# Reshaping a minibinder against a bacterial TIM barrel

Our target was a bacterial protein containing a xylose isomerase-like TIM barrel domain. The site lay mostly in its loops, where aromatic side chains sit among charged ones.

The target sequence: MASPRRFRLGTTSFIVPDHIIPNVIRLGPFFDEIELLVFESFPLDVLPSKADVKTLLSLAGDLNLTYNIHLPTDVSLSDESSRKRRAATDTLLRVMDRFDPLTPSTHTLHLEIPLSIRQDMENRKKREEWVNTTREGLAGFLSRLPDPSIISVETLDYPFRYMEPLIKEFHLSVCLDAGHQIRHGHDLFQTFETHRSRIPLIHLHGVDGSGPEKKDHKALDLLSQEEILKILRVLENFRGVVSLEVFNLENLTRSLSVLSRYFQNIPVDVQ

The starting design, a helical minibinder of 81 residues: MVDRDKALLAMLFLSRLIFLMRFGDEDDVDEYLDEMEEFEDFIDALADSDSPEDKELFEQAEEKRERFREAQRRYRRRRRR

Structure prediction before any mutation:
Amino acid sequence: MASPRRFRLGTTSFIVPDHIIPNVIRLGPFFDEIELLVFESFPLDVLPSKADVKTLLSLAGDLNLTYNIHLPTDVSLSDESSRKRRAATDTLLRVMDRFDPLTPSTHTLHLEIPLSIRQDMENRKKREEWVNTTREGLAGFLSRLPDPSIISVETLDYPFRYMEPLIKEFHLSVCLDAGHQIRHGHDLFQTFETHRSRIPLIHLHGVDGSGPEKKDHKALDLLSQEEILKILRVLENFRGVVSLEVFNLENLTRSLSVLSRYFQNIPVDVQ
Amino acid sequence: MVDRDKALLAMLFLSRLIFLMRFGDEDDVDEYLDEMEEFEDFIDALADSDSPEDKELFEQAEEKRERFREAQRRYRRRRRR
């Protein structure tokens, strides 16, 4: 029997191969919130214009819709160069300023692990250097914000415990990406429980483990029953936003079909 | 003068390809590779224009192409292993 849905349901602004507004018009009638994707920060003109932001605000009123922002991933607060960390701050702030009239529920931030450390994660000294460099980048960025909790650091491929001291120090929020946790063999439920009070947003997507490398951002029906049960345990009492982080209509439709088996009030025909 | 909306959409598709090369898989990348032909034709048209607006778009398109080629080199190295 399907349970009452206690969370707000969303998806991305890139389900059809078009700009943000056409995606919001198409999908907004069916969801509570849309994750506005900023794939890359360059060129800045690919961001919605100020006029487009007014249109998005009008759509929010008409459709009873809210937004969250996925910040660009082509800049890094963890860059070894302090000049590049400052440039990343400037870029992130410009993106946030453009969307500020929408009062986004959160802004999802990647803190990427460098390749050299990903290849040698047992090297504690290099990990500590990375964390210290990231601390400097975060300090510079967050000093420009009135409330650091509007930033949600996303769980990525590395063990999230590496970032937990910074989450606590700066009072950051967490975006729990369940698909990444599953893909990389992390304990999804333990991560949820540890950060429960600071998770406004969960990214949800399937993982295809059939090939030599696991692939994420796929439909939820590719998950095993065991993996689905882990997700359901988290979602049972979650009241924030669950965003189906997929990038085409087929994966969205299949993922909604899976959710509708377990939760009431899931849109199953969003075409 | 090149159609600005089409130019921005082409750059959006390149940004999607760069994203998929960094975070996705080869099936996703293969799905979008046909869009690269259109982008190269677009860059050639911008290079031949004297319009100030098209010159700005050309500079942006050239940088986007360099980002894509860097992502592509990293992707090829990853696949070879």
């Amino acid at each position: 029997m399907a349970s009452p849905r206690r969370f707000r349901l969303g998806t991305t602004s890139f389900i059809v191969p078009d700009h943000i507004i056409p995606n919001v018009i198409r999908l907004g009638p069916f969801f509570d919130e849309i994750e506005l994707l900023v794939f890359e920060s360059f060129p800045l003109d690919v961001l919605p214009s100020k006029a487009d932001v007014k249109t998005l605000l009008s759509l929010a009123g008409d459709l009873n819709l809210t937004y969250n922002i996925h910040l660009p991933t082509d800049v890094s607060l963890s860059d070894e160069s302090s000049r590049k960390r400052r440039a990343a701050t400037d870029t992130l702030l410009r993106v946030m300023d453009r969307f500020d009239p929408l009062t986004p529920s959160t802004h999802t931030l990647h803190l990427e692990i460098p390749l050299s450390i990903r290849q040698d994660m047992e090297n504690r000294k290099k990990r500590e250097e990375w964390v210290n460099t990231t601390r400097e980048g975060l300090a510079g960025f967050l000093s420009r914000l009135p409330d650091p909790s509007i930033i949600s650091v996303e769980t990525l491929d590395y063990p999230f415990r590496y970032m937990e001291p910074l989450i606590k120090e700066f009072h950051l929020s967490v975006c729990l990406d369940a698909g990444h946790q599953i893909r990389h063999g992390h304990d999804l439920f333990q991560t949820f429980e540890t950060h429960r009070s600071r998770i406004p947003l969960i990214h949800l997507h399937g993982v295809d483990g059939s090939g030599p490398e696991k692939k994420d951002h796929k439909a939820l029906d590719l998950l095993s029953q065991e993996e689905i049960l882990k997700i359901l345990r988290v979602l049972e009492n979650f009241r924030g936003v669950v965003s189906l982080e997929v990038f085409n209509l087929e994966n969205l439709t299949r993922s909604l079909s899976v959710l509708s088996r377990y939760f009431q009030n899931i849109p199953v025909d969003v075409q | 003068m090149v159609d600005r909306d089409k130019a921005l959409l082409a750059m959006l598709f390149l940004s999607r390809l760069i994203f998929l090369m960094r975070f996705g898989d080869e099936d996703d990348v293969d799905e979008y590779l046909d869009e690269m032909e259109e982008f190269e034709d677009f860059i050639d048209a911008l290079a031949d224009s004297d319009s100030p607006e098209d010159k700005e778009l050309f500079e942006q398109a050239e940088e986007k192409r360099e980002r894509f080629r860097e992502a592509q080199r990293r992707y090829r190295r990853r696949r070879r292993r």

Every structure and outcome you will meet here came from a computer model and remains unverified by experiment. Mutations always refer to the binder, and each candidate was built on the current lead, initially the starting design.

## L9I/F19Y

We began in the binder's first helix, where L9 rested against target D18 and H19, and F19 against target F39 and F247. The L9I/F19Y variant was predicted to bind about as readily as the starting design, which remained the lead.

The tyrosine kept both aromatic neighbors and added a hydrogen bond to target H217, while the isoleucine had no lasting contact. A gain and a loss may have cancelled.

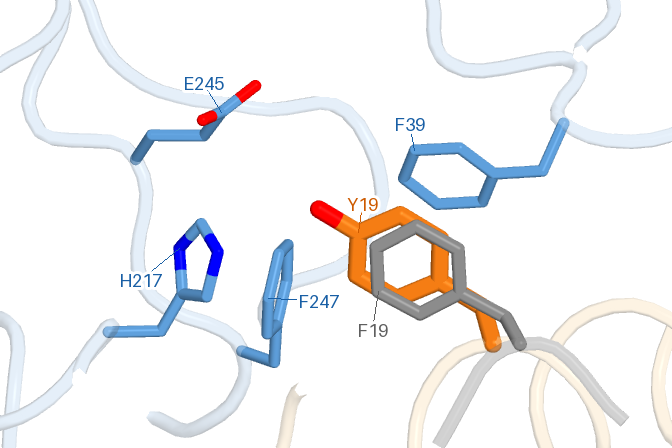
F19Y near target F39, H217, E245 and F247, with the old side chain in gray, the new one in orange and target residues in blue. Each close-up shows one of several predicted models, with close polar atoms joined by dashes; the discussion ignores those that don't recur across predictions.

## D5E

Near the start of that helix, binder D5 only grazed target H19. With D5E, the predicted affinity was essentially conserved, and the lead stood.

Glutamate also just brushed H19. The same charge on a longer side chain apparently found nothing new to hold.

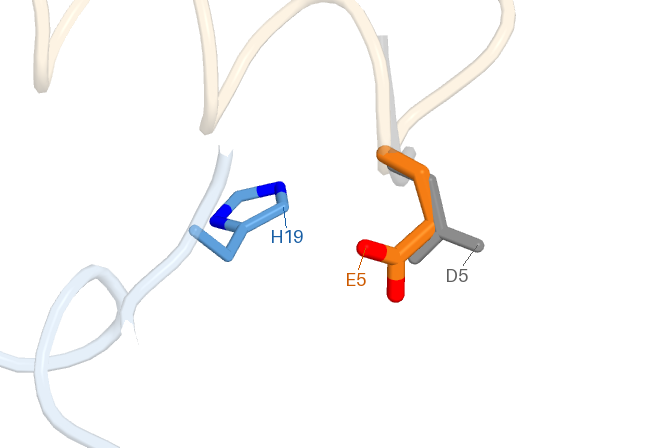
D5E beside target H19.

## F19M/R67T

Here binder F19, lying against target F39 and F247, changed together with R67 in the third helix, which touched target F42 and formed a salt bridge with D74. Introduced into the current lead, F19M/R67T produced little net change in modelled binding and was not kept.

Methionine held only target F39, and threonine made no consistent contact. Binder L12 picked up target V46, but the contacts do not really explain why the losses cost so little.

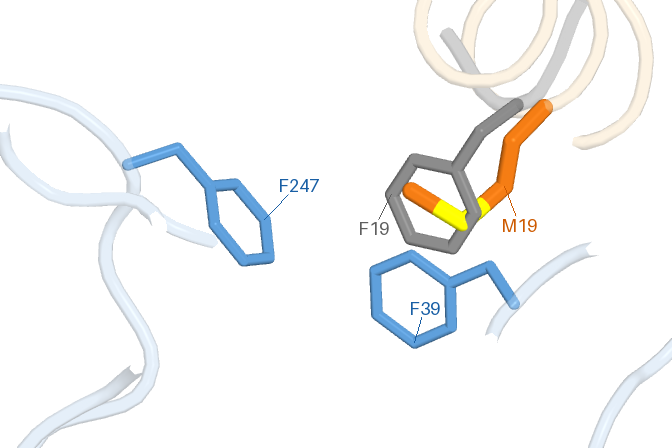
F19M with target F39 and F247.

## D25S

In the loop after the first helix, binder D25 lay against target K215 and paired with K218. D25S rendered the binder more potent in the predictions, and this became the current lead.

Serine stayed against K215 but gave up the salt bridge, so the contacts offer no simple explanation. Exposed salt bridges are often worth little, and a small neutral residue may have suited this acidic stretch of the binder better.

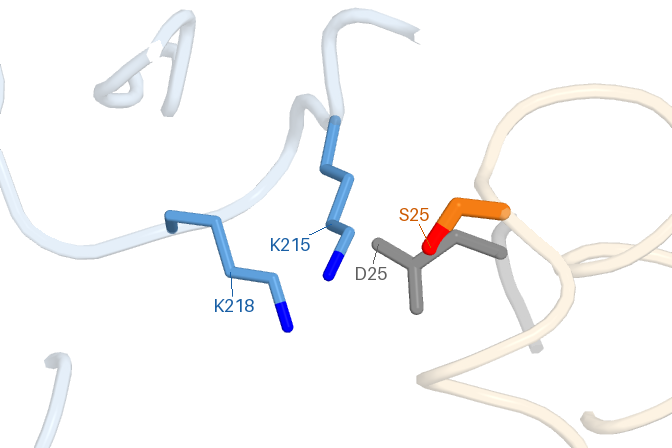
D25S with target K215 and K218.

## L8Q

Back in the first helix, binder L8 pressed against target D45. The L8Q variant was predicted to bind more readily than the current lead, and replaced it.

Glutamine only skimmed target H19 and D45. Elsewhere, binder E31 gained a hydrogen bond to target N248 and binder R67 a salt bridge to target E40, while binder R4 lost its bridge to D45. Plausibly, a polar side chain was a better neighbor for a carboxylate than leucine was.

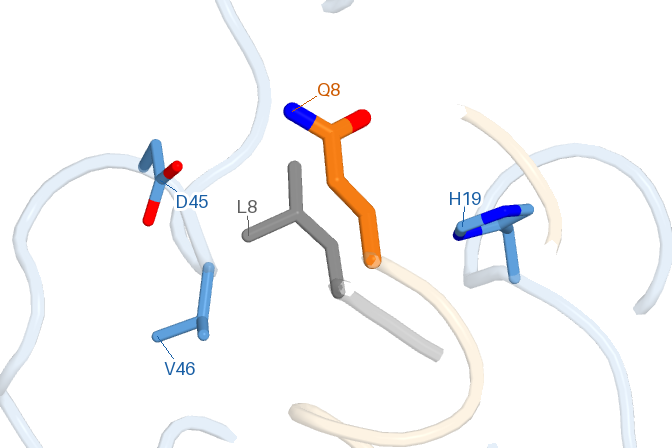
L8Q near target H19, D45 and V46.

## R16A/F19Y

Binder R16 touched target F14 and hydrogen-bonded to the backbone of target S13 and D18, while binder F19 still sat against target F39 and F247. R16A/F19Y gave an improved predicted affinity, and both mutations were carried forward.

Alanine nestled against target F14 and F39, and tyrosine added target T73 to the earlier ring contacts. Removing a long, charged side chain may have let the helix settle onto the aromatic patch. Neither mutation was tried alone, so they share the credit.

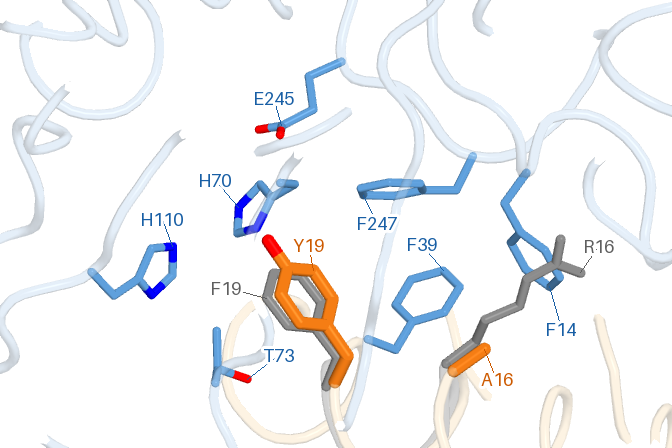
R16A/F19Y among target F14, F39, H70, T73, H110, E245 and F247.

## Q8R/F23Y/E31A

In the current lead, binder Q8 hydrogen-bonded to the backbone of target D45, and binder F23 lay against target T73, H110 and E112. Binder E31, in the second helix, hydrogen-bonded to target N248. Together, Q8R/F23Y/E31A produced a computed gain in binding and gave us a new lead.

Arginine formed a salt bridge with D45. Tyrosine kept the ring's contacts and added hydrogen bonds to H110 and E112, with its backbone bonding to target H217. Alanine lost touch with the target. A positive charge by an acid and a hydroxyl in a polar pocket both make chemical sense, though we could not separate the contributions.

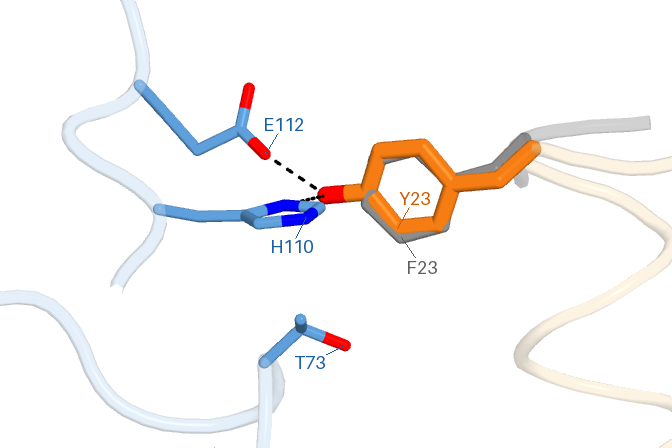
F23Y with target T73, H110 and E112.

## E63D

On the third helix, binder E63 leaned against target F42. E63D rendered the binder less potent in the model, so we kept the current lead.

Aspartate made no stable contact, and binder D5 lost its hydrogen bonds to target H19. Aspartate carries its charge close to the backbone and is a poor helix former, either of which could have disturbed the fit against F42.

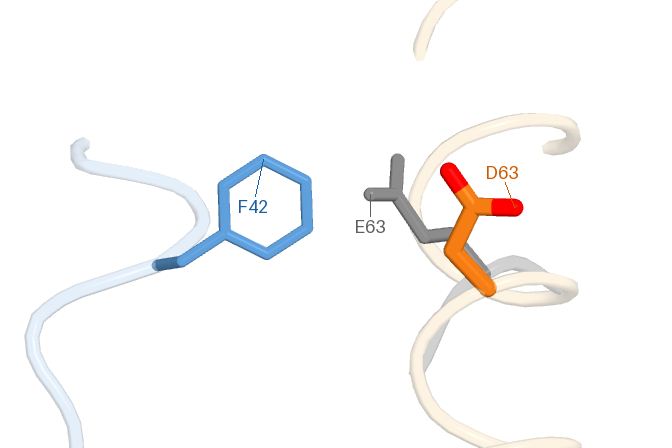
E63D beside target F42.

## Y23Q/K64F

Binder Y23 lay against target T73 and hydrogen-bonded to H110, E112 and H217. Binder K64 paired with target E40 and held target F42 through both packing and a hydrogen bond to its backbone. The Y23Q/K64F variant was predicted to bind far less readily than the current lead and was dropped.

Glutamine touched only H217. Phenylalanine lay against target E40, F42 and P43, but could offer neither lysine's charge nor its hydrogen bond. Two polar anchors went at once, and either loss could have been costly.

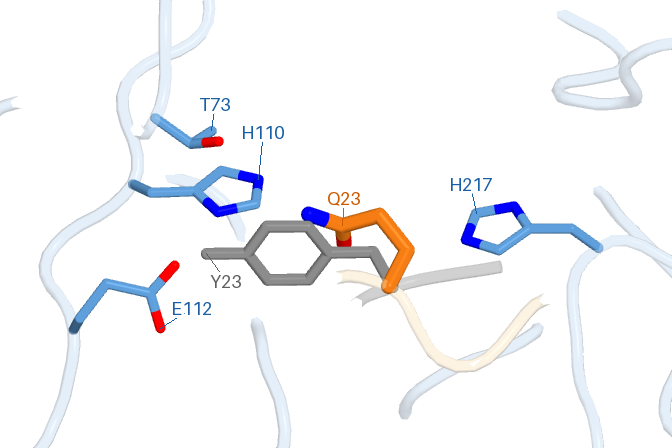
Y23Q with target T73, H110, E112 and H217.

## A16Q/L57A/E63A

Binder A16 sat against target F14 and F39, while in the third helix L57 touched target D45 and E63 touched target F42. With A16Q/L57A/E63A, the predicted affinity was severely compromised, and the lead was unchanged.

Positions 16 and 63 kept their partners, but A57 fell out of contact. Binder L12, R22 and Y23 also lost their hold on target F39, E112 and T73, respectively. Perhaps the bulkier glutamine displaced the first helix, although the two truncations may have mattered as much.

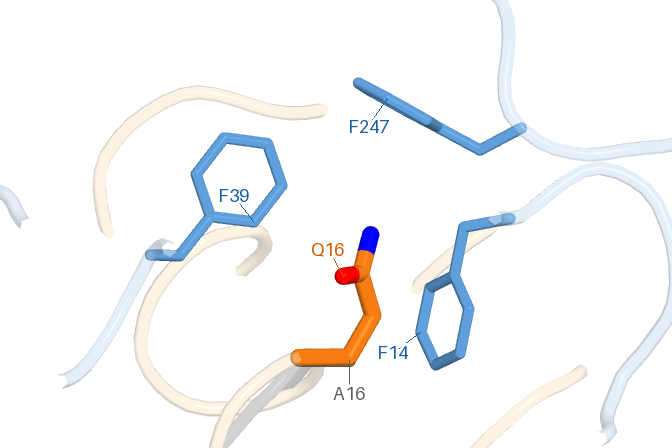
A16Q with target F14, F39 and F247.

## Y19L/G24N/D28Q

Binder Y19 rested on target F39 and T73, the loop residue G24 scarcely reached target H217, and D28 in the second helix hydrogen-bonded to target N248. Introduced into the current lead, Y19L/G24N/D28Q produced a large loss in modelled binding and was set aside.

Leucine kept only F39. Asparagine bonded to target E213 and touched K215, while glutamine lay against target F247 and N248 without the old hydrogen bond. Binder Y23 lost T73 and its bond to H110, suggesting that a smaller neighbor or a loop without its glycine had unseated it.

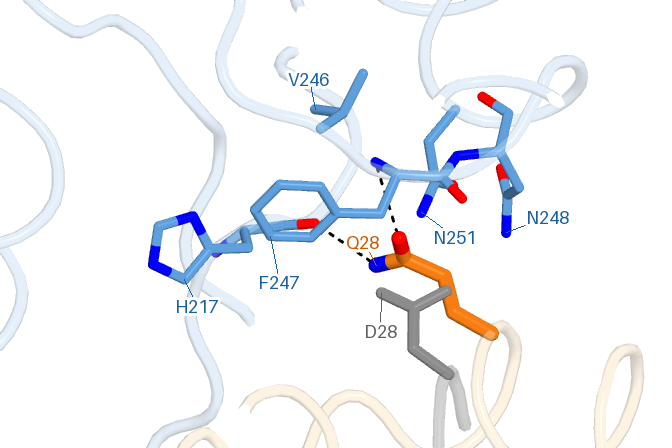
D28Q near target H217, V246, F247, N248 and N251.

## L9Y/Y19K/R67H

Binder L9 lay on target D18 and H19, binder Y19 on target F39 and T73, and binder R67 paired with target E40. L9Y/Y19K/R67H rendered the binder far less potent in the predictions, and the lead stayed.

The new tyrosine touched target F14, P17 and D18 but left H19, which binder D5 also released. Lysine kept only F39, and histidine found no regular partner. Placing a charge against an aromatic patch was a plausible cost, though it was not isolated.

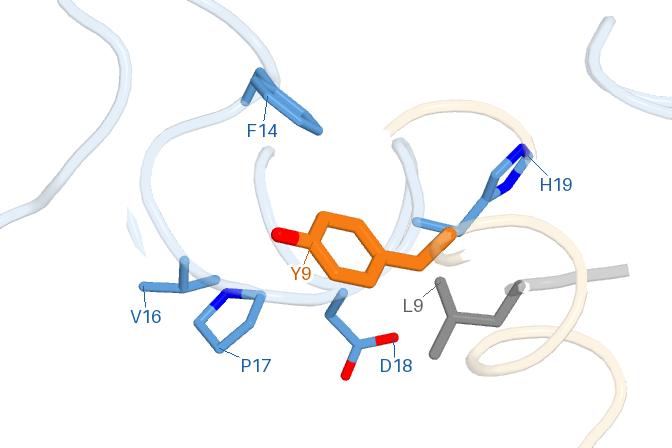
L9Y near target F14, V16, P17, D18 and H19.

## L9N/R22Y/S25D

Again binder L9 started against target D18 and H19. Binder R22 formed a salt bridge with target E112, and binder S25 touched target K218. The L9N/R22Y/S25D variant was predicted to bind much less readily than the current lead and was not adopted.

Asparagine kept only H19, tyrosine made no lasting contact, and aspartate paired with K218. Binder D5 and Y23 lost hydrogen bonds to target H19 and H110, respectively. All three mutations may have contributed, and S25D did undo an earlier predicted gain.

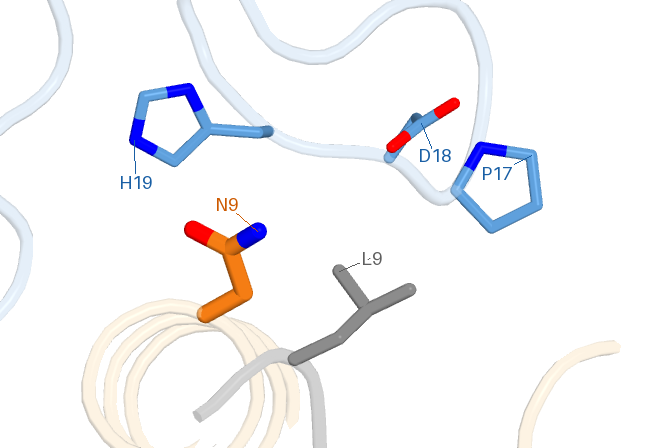
L9N with target P17, D18 and H19.

## R67H

This candidate changed only binder R67, which formed a salt bridge with target E40. With R67H, the predicted affinity was about the same, and the lead remained.

Histidine hydrogen-bonded to E40 and lay against target F42, apparently a fair exchange. That points toward L9Y, Y19K or their combination as the main trouble in the earlier triple mutant.

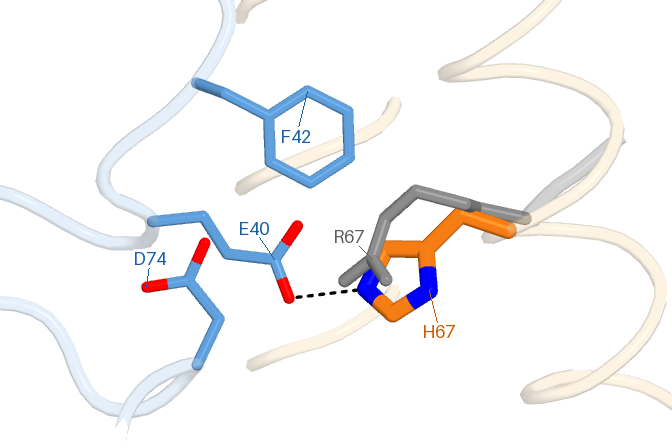
R67H with target E40, F42 and D74.

## What the target wanted

The best design overall came from the Q8R/F23Y/E31A candidate. Relative to the start it carried L8R/R16A/F19Y/F23Y/D25S/E31A, and it was predicted to bind far better, with a confidently modelled interface.

Its sequence: MVDRDKARLAMLFLSALIYLMRYGSEDDVDAYLDEMEEFEDFIDALADSDSPEDKELFEQAEEKRERFREAQRRYRRRRRR

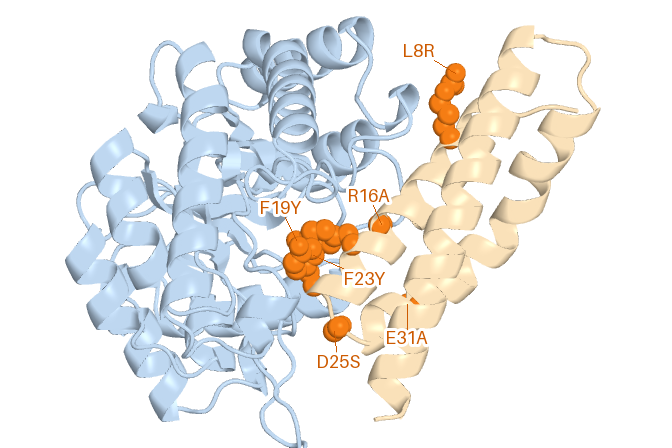
The final complex, with the target in pale blue, the binder in pale orange and side chains that differ from the start as orange spheres.

So what should you take home? The predictions favored a first helix presenting nonpolar side chains to target F14, P17 and F39, through binder L12, F13 and a small A16, with L9 against target D18 and H19. Binder Y19 covered target F39 and T73, although methionine was tolerated at that position in an earlier background.

Around that core, they favored matched polar groups: binder Y23 bonding to target H110 and E112, R22 pairing with E112, and a polar or positive residue at position 8 facing target D45. The third helix held target E40 and F42 through K64, with E63 alongside and either arginine or histidine at 67.

The clearest things to avoid, from single mutations, were aspartate at binder positions 25 and 63 and leucine at 8. More tentatively, because these changes came in groups, the predictions argued against bulk at 16, leucine or lysine at 19, tyrosine or asparagine at 9, and giving up binder R22, Y23 or K64.